# Tuning a nanobody against ribosomal protein uS8

The starting design is a 118-residue nanobody that sits against the strands and a neighbouring loop of its target, small ribosomal subunit protein uS8 from the PVC group of bacteria.

Target sequence: MSLSDPIADLLTRIRNAKSARHRFVVFRPSKVKLAVIKVLQENGFVGECLVNEEKREARLFLKYANGREPVLKGLKRMSSPSARQYVGYLEIPIVYGGMGVAIVSTSKGIRDGKAARRDRLGGELLCVVW

Starting nanobody: QVQLVESGGGLVQAGGSLRLSCVVSGSVSSDSYYGWYRQAPGKQRELVAAIFADGTTGYVDSVKGRFTISKDNAKKTVYLQMNSLKPEDTADYFCNLNHLYGRALDVWGQGTQVTVSS

Folding the sequences together gives this model.
């Protein structure tokens, strides 16, 4: 298994688990992955993330409305190792009129686009979600 | 009909310990998992720890290293050992049972109150 893009791997695992209506997604945690997940949690897209440090395993609970409709509708990897995407704070996309979220890696850590713009921080556009 | 009954809550000083118990009655399928949730006044109920069917445990960051979830299959009891308690751990604590996959099972106990004083 190649892990040349661990963020893309995480997003793929989430997408597959959501499509299958699983209660949680299993993944190997890292500081970057957990920081991305924290942004998703703060924006209400996903539930709690449980970590087992002995197994180096994490389980992120997914949210569903009306019993079956995923709260997280979609995810798109933007920057990649082969084609990095950098934006200034004014160039951070507003996803679906603010209904979605851009996730940006800034010099002060990983932020959603609204927070990055407010703090005048640009950086690498990691992904967008809705 | 599965029922969950929590016990072990109470008043404790910061730095202290409590062990919560969740006694399970009825038939529980092998694809079920247990979670401990808590709800502080004015806040939403949040998951803090879970023990899955394969015995794997998991914790949220705010309780990692301080809380331990376990189960005793012979006693049909799920435990939450809470050490190094802080005032922010004050909440009603609930035991929850759910299925890993398939049709929803969402069984809750009535809760047990934990108050951590400074």
């Amino acid at each position: 298994m190649s892990l040349s893009d661990p963020i893309a791997d995480l997003l793929t695992r989430i997408r597959n688990a959501k499509s299958a209506r699983h209660r949680f997604v299993v993944f190997r945690p890292s500081k970057v992955k957990l920081a991305v997940i924290k942004v998703l949690q703060e924006n209400g897209f996903v539930g709690e993330c449980l970590v087992n440090e002995e197994k180096r395993e994490a389980r992120l609970f997914l949210k569903y409305a009306n019993g079956r409709e995923p709260v997280l509708k979609g995810l798109k990897r933007m920057s990649s190792p082969s084609a990095r995407q950098y934006v200034g704070y004014l160039e951070i996309p507003i996803v679906y009129g603010g209904m979605g979220v851009a996730i940006v890696s800034t010099s002060k850590g990983i932020r959603d686009g609204k927070a990055a713009r407010r703090d005048r921080l640009g950086g690498e556009l990691l992904c967008v979600v809705w | 009909q599965v029922q969950l009954v929590e016990s072990g809550g109470g008043l404790v000083q910061a730095g202290g310990s409590l062990r919560l118990s969740c006694v399970v009655s009825g038939s529980v399928s092998s694809d079920s998992y247990y979670g401990w949730y808590r709800q502080a006044p004015g806040k939403q109920r949040e998951l803090v720890a879970a023990i899955f069917a394969d015995g794997t445990t998991g914790y949220v960051d705010s309780v990692k290293g301080r809380f331990t979830i376990s189960k005793d299959n012979a006693k049909k009891t799920v435990y939450l050992q809470m050490n190094s308690l802080k005032p922010e751990d004050t909440a009603d604590y609930f035991c929850n049972l759910n299925h890993l996959y398939g049709r929803a099972l969402d069984v809750w106990g009535q809760g047990t109150q934990v108050t951590v004083s400074s």

Residues are numbered sequentially along each chain, not by an antibody scheme. Nothing here was measured: every structure and outcome is a computer prediction.

The binder's Tyr33, Leu47 and Phe52 cover a greasy patch formed by the target's Phe24, Leu50 and Phe61. Its CDR2 loop runs alongside target residues 50 to 59, while CDR3 reaches target residues 22 to 24. Each step alters the baseline, meaning the best design so far.

## Asp54 to Trp and Tyr59 to Glu

In CDR2, Asp54 forms a salt bridge with the target's Arg59, and Tyr59 makes a backbone hydrogen bond with target Val51. With Trp and Glu in their places, would the complex be more or less stable?

Much less stable, the prediction says, with no reliable pose. Losing the salt bridge may be responsible, though either swap could be at fault.

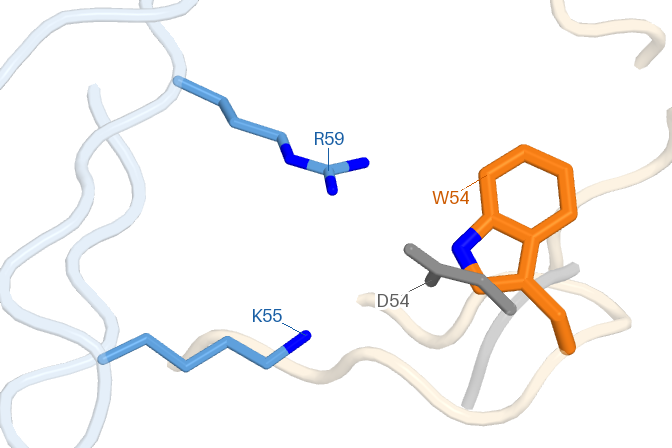
Asp54 to Trp, overlaid on the earlier pose near target Lys55 and Arg59, with the old side chain gray, the new one orange and the target blue. In every panel, a dashed line is a polar contact in that particular model; the text follows the consensus of the predictions, so the two can differ.

## Tyr33 to Ser

Tyr33, in CDR1, rests against the target's Arg23 and Phe61. Is binding preserved, improved or reduced with Ser here?

Predicted binding is sharply reduced, and the binder's placement becomes uncertain. Serine is probably too small to cover the surface that the ring did.

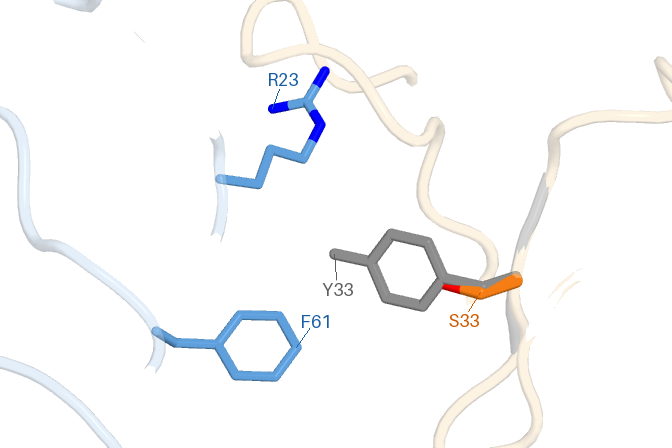
Tyr33 to Ser, overlaid on the earlier pose near target Arg23 and Phe61.

## Asp54 to Glu

This step lengthens the acid that pairs with target Arg59. Does the binder become less sticky?

No, it is predicted to be about equally sticky, and the baseline stays. Glu54 makes the same salt bridge, suggesting that charge matters more here than exact length.

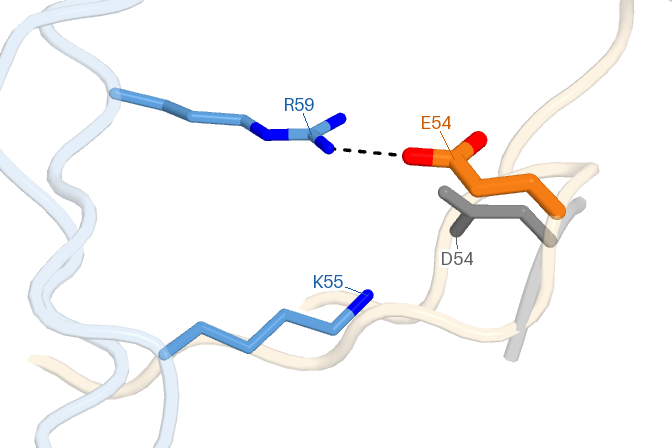
Asp54 to Glu beside target Lys55 and Arg59.

## Thr56 to Gln

Thr56, in CDR2, hydrogen bonds to the target's Lys55 and leans on its Arg59. Would Gln make the complex more or less stable?

Far less stable in the model, which finds no convincing arrangement. Glutamine can also hydrogen bond, so threonine's compact, branched shape may be what counts.

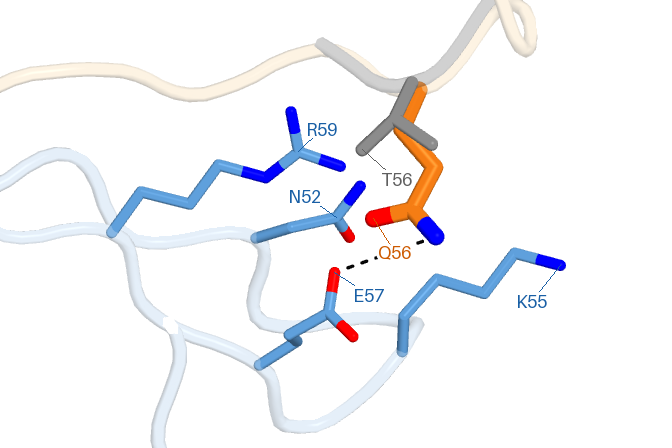
Thr56 to Gln among target Asn52, Lys55, Glu57 and Arg59.

## Tyr33 to Lys and Gly102 to Thr

Tyr33 lies on target Arg23 and Phe61, while Gly102 in CDR3 only grazes Arg23. Do Lys and Thr preserve, improve or reduce binding?

They greatly reduce predicted binding and leave the pose in doubt. Lysine would remove the ring and bring a positive charge near that arginine, a plausible cause, though Thr102's share is unknown.

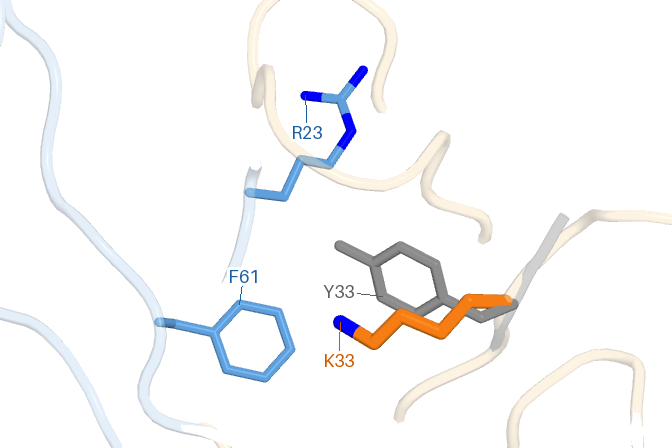
Tyr33 to Lys, overlaid on the earlier pose near target Arg23 and Phe61.

## Thr56 to Ser and Leu100 to Ile

Thr56 touches target Lys55 and Arg59, and Leu100 in CDR3 nestles against target Phe24. With two close chemical relatives swapped in, does the binder become less sticky?

Yes, far less by prediction, with no dependable pose. Serine lacks a methyl group and isoleucine branches nearer the backbone; either might spoil a close fit.

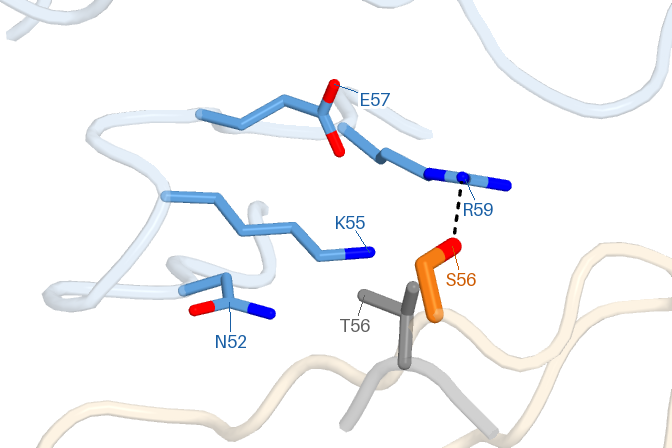
Thr56 to Ser among target Asn52, Lys55, Glu57 and Arg59.

## Tyr33 to Asn and Gly58 to Glu

This step replaces the ring on target Arg23 and Phe61, along with a CDR2 glycine that brushes target Leu50 and Val51. Would the complex be more or less stable?

Much less stable, as computed, and no trustworthy pose emerges. Asparagine may cover Phe61 poorly, and glutamate may crowd the target's strand.

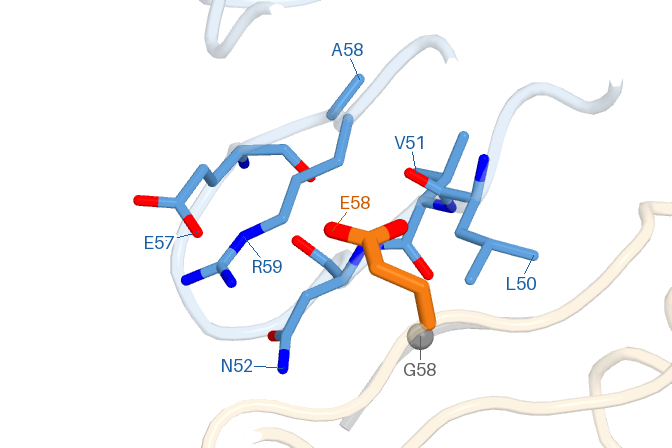
Gly58 to Glu, overlaid on the earlier pose near target Leu50, Val51 and Asn52.

## Gly102 to Val and Asp106 to Gln

In CDR3, Gly102 scarcely meets target Arg23, and Asp106 has no lasting target contact. Is binding preserved, improved or reduced with Val and Gln?

Predicted binding is greatly improved, and both swaps enter the baseline. Val102 settles against the target's Arg21, Arg23 and Tyr64, with backbone hydrogen bonds to both arginines, while Gln106 rests on Arg23. Together they seem to anchor CDR3 on the target's loop, although their separate contributions are untested.

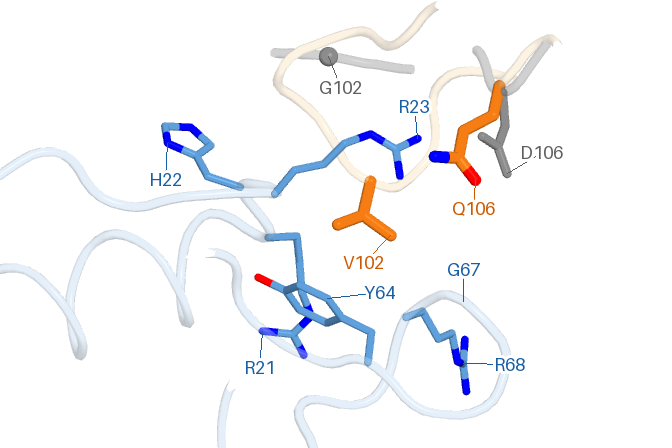
Gly102 to Val and Asp106 to Gln near target Arg21, Arg23 and Tyr64, with the old binder overlaid on the new pose.

## Phe52 to Tyr

Phe52, in CDR2, sits among the target's Phe24, Leu50, Arg59 and Phe61. Does adding a hydroxyl make the binder less sticky?

Yes, the model makes it far less sticky and cannot place it with confidence. The likely cost is burying a polar group in mostly greasy surroundings.

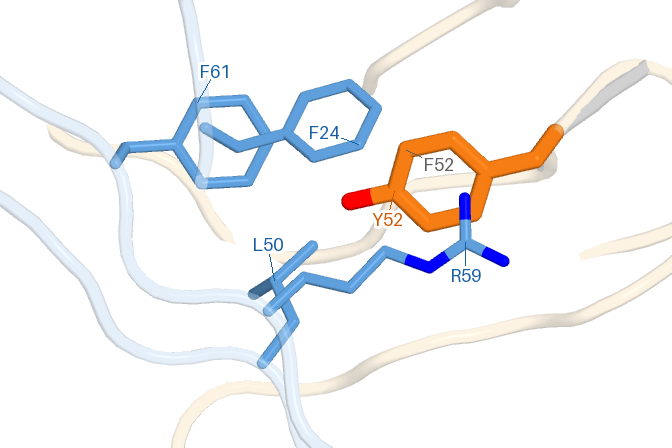
Phe52 to Tyr, overlaid on the earlier pose among target Phe24, Leu50, Arg59 and Phe61.

## Tyr33 to Asn and Ala50 to Arg

In the current baseline, Tyr33 lies against target Phe24 and Phe61, and Ala50 in CDR2 lightly touches target Leu50. Would Asn and Arg make the complex more or less stable?

The prediction is far less stable, without a credible pose. Both swaps put polar groups on the hydrophobic patch, and either might be enough to disrupt it.

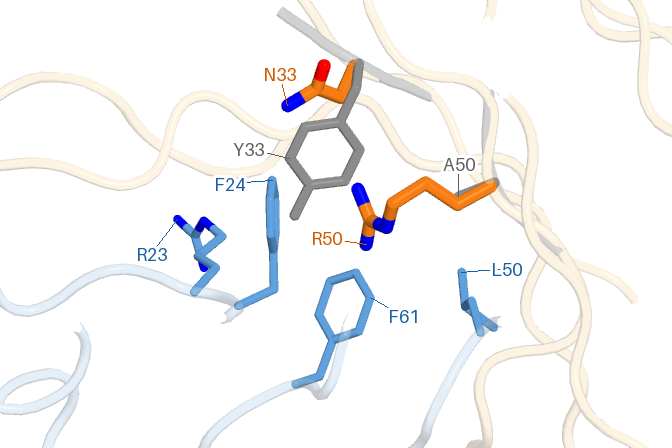
Tyr33 to Asn and Ala50 to Arg, overlaid on the earlier pose near target Phe24, Leu50 and Phe61.

## Gly58 to Arg and Asn98 to Met

Gly58 skims target Leu50 and Val51, and Asn98 in CDR3 makes slight contact with target Arg23. Is binding preserved, improved or reduced by these longer side chains?

It is strongly reduced in the prediction, and the docking is unresolved. Arginine may lack room at position 58, but Met98 could contribute too.

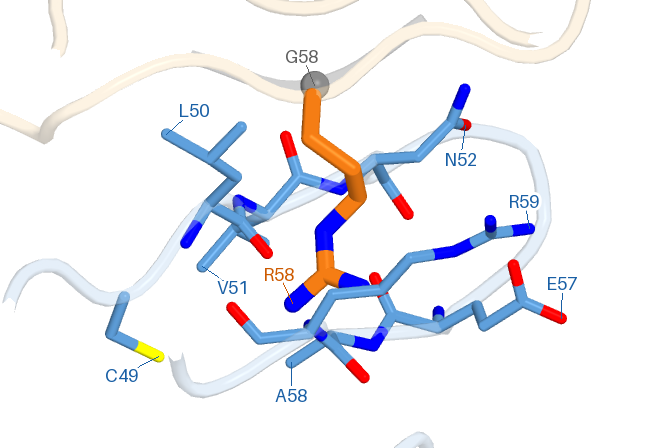
Gly58 to Arg, overlaid on the earlier pose near target Leu50, Val51 and Asn52.

## Gly58 to Val

Here the glycine beside target Leu50 and Val51 alone becomes a modest hydrophobic residue. Does the binder become less sticky?

Yes, its predicted grip is much weaker, with no settled pose. Acidic, basic and greasy replacements have all fared badly, suggesting that the close approach of the two backbones needs glycine's small size or flexibility.

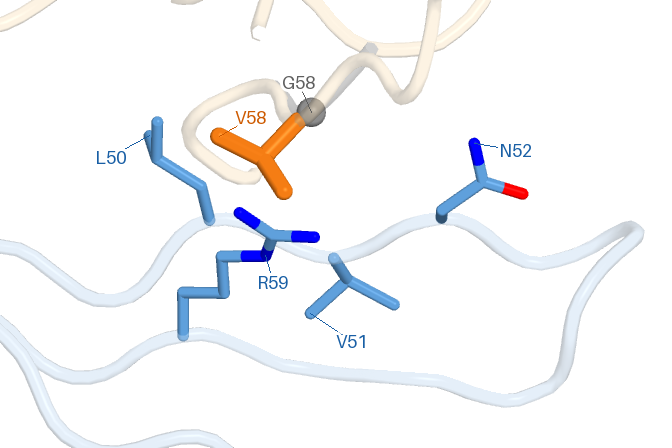
Gly58 to Val, overlaid on the earlier pose near target Leu50, Val51 and Asn52.

## Phe52 to Asp and Gln106 to Glu

Phe52 contacts target Phe24, Leu50, Arg59 and Phe61, and Gln106 lies on target Arg23. With an acid near each arginine, would the complex be more or less stable?

Far less stable, according to the model, and the pose is unreliable. A possible salt bridge probably cannot repay the lost ring, though Glu106 is not tested alone.

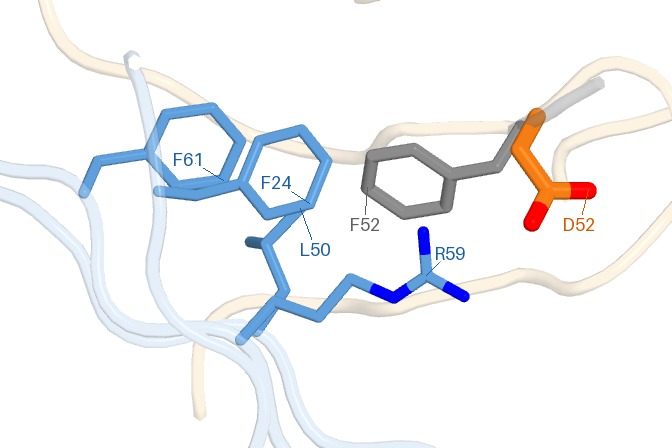
Phe52 to Asp, overlaid on the earlier pose among target Phe24, Leu50, Arg59 and Phe61.

## Tyr101 to Asn

Tyr101, in CDR3, leans on the target's His22. Is binding preserved, improved or reduced with the smaller Asn?

Predicted binding is improved, and Asn101 joins the baseline. It only brushes target Ala20, Arg21 and Arg23, but the binder's Asn98 gains a hydrogen bond to Arg23. The benefit may be indirect, with less bulk letting CDR3 seat better.

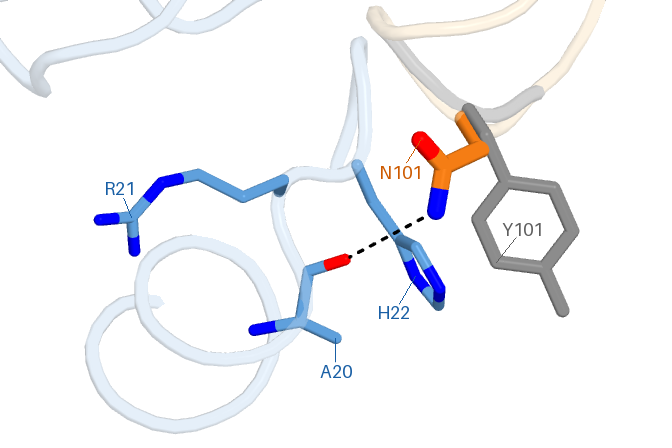
Tyr101 to Asn beside target Ala20, Arg21 and His22.

## Tyr33 to Phe and Arg103 to Asp

Tyr33 covers target Phe24 and Phe61, while Arg103 in CDR3 lies against the target's similarly charged Arg21. With Phe and Asp, does the binder become less sticky?

No, it is predicted to be stickier, and both swaps are carried forward. Phe33 keeps the ring contacts, Asp103 forms salt bridges with target Arg21 and Arg68, and the binder's Thr56 regains contact with target Arg59. Turning repulsion into attraction is an appealing explanation, but neither swap is isolated.

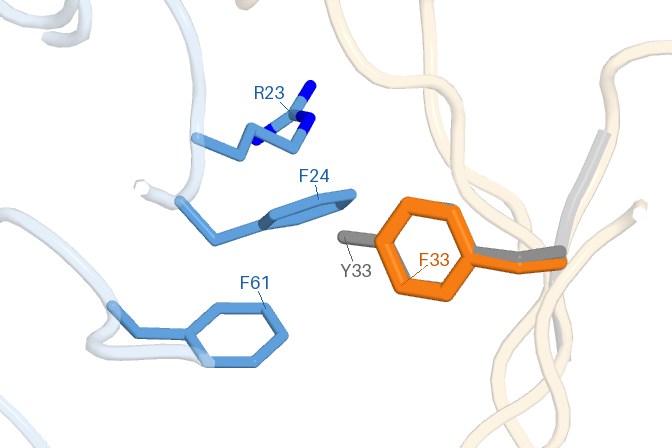
Tyr33 to Phe beside target Arg23, Phe24 and Phe61.

## Thr57 to Ile and Tyr59 to Phe

These CDR2 residues hydrogen bond through the backbone, Thr57 to target Asn52 and Tyr59 to target Val51. Would Ile and Phe make the complex more or less stable?

About equally stable by prediction, so the baseline stands. Both bonds persist, although the binder's Thr56 stops packing against target Lys55. Backbone bonds need no side-chain hydroxyl, which probably explains the tolerance.

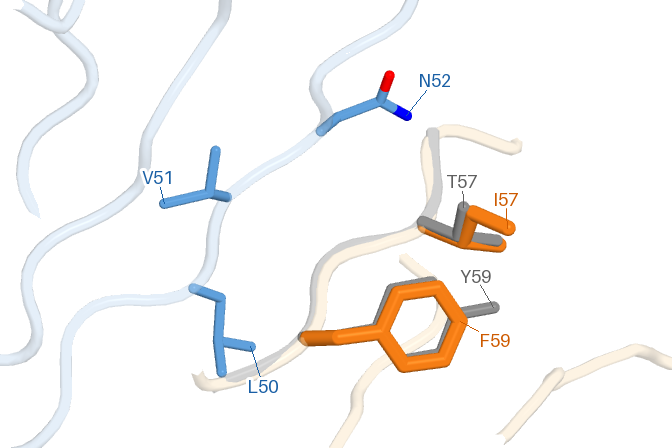
Thr57 to Ile and Tyr59 to Phe alongside target Leu50, Val51 and Asn52.

## Phe52 to Trp and Gln106 to Trp

Phe52 is surrounded by target Phe24, Leu50, Arg59 and Phe61, while Gln106 now just grazes target Arg23. Do two tryptophans preserve, improve or reduce binding?

Predicted binding is reduced, and neither is kept. Trp106 lies on Arg23, and Trp52 keeps its neighbours except Leu50, which the binder's Val60 now touches. The binder's Asp54 loses its salt bridge, and its Thr56 no longer packs against target Asn52 and Arg59. The larger ring at 52 may push CDR2 out of place, though Trp106 could share the blame.

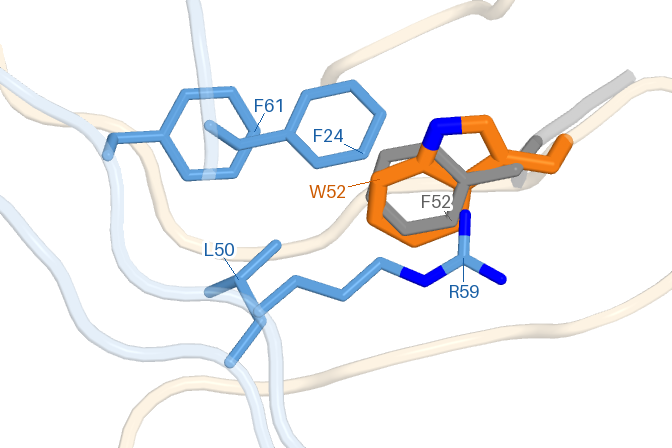
Phe52 to Trp among target Phe24, Leu50, Arg59 and Phe61.

## What uS8 wants from a binder

The best design combines Tyr33 to Phe, Tyr101 to Asn, Gly102 to Val, Arg103 to Asp and Asp106 to Gln. It is predicted to bind far better than the start, with a confidently modelled interface.

Final nanobody: QVQLVESGGGLVQAGGSLRLSCVVSGSVSSDSFYGWYRQAPGKQRELVAAIFADGTTGYVDSVKGRFTISKDNAKKTVYLQMNSLKPEDTADYFCNLNHLNVDALQVWGQGTQVTVSS

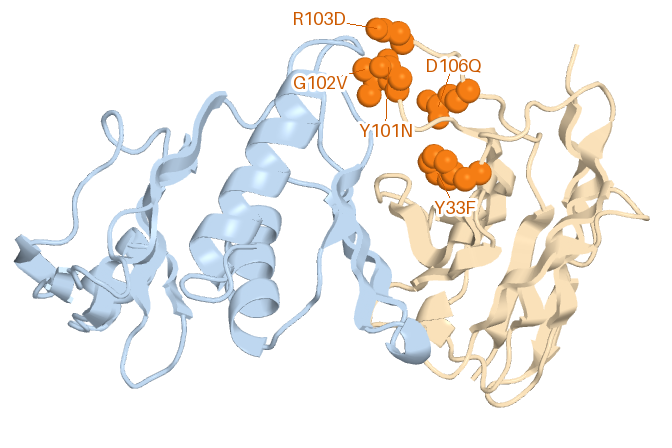
The final complex, with the target pale blue, the binder pale orange and the changed side chains as orange spheres.

The predictions favor a hydrophobic core over the target's Phe24, Leu50 and Phe61: Phe or Tyr at binder position 33 and Phe at 52, supported by Leu47 and Leu100. In CDR2 they favor Asp or Glu at 54 facing target Arg59, Thr at 56 and Gly at 58. Binder positions 57 and 59 bond through the backbone and accept Ile and Phe, while framework Lys64 pairs with target Glu53.

Against the target's arginine-rich loops, the favored CDR3 has Asn98 bonding to Arg23, a small Asn at 101, Val102 against Arg21, Arg23 and Tyr64, and Asp103 between Arg21 and Arg68. The predictions discourage losing the ring at binder position 33, adding polarity or bulk at 52, placing a side chain at 58, and setting a positive charge against those target arginines.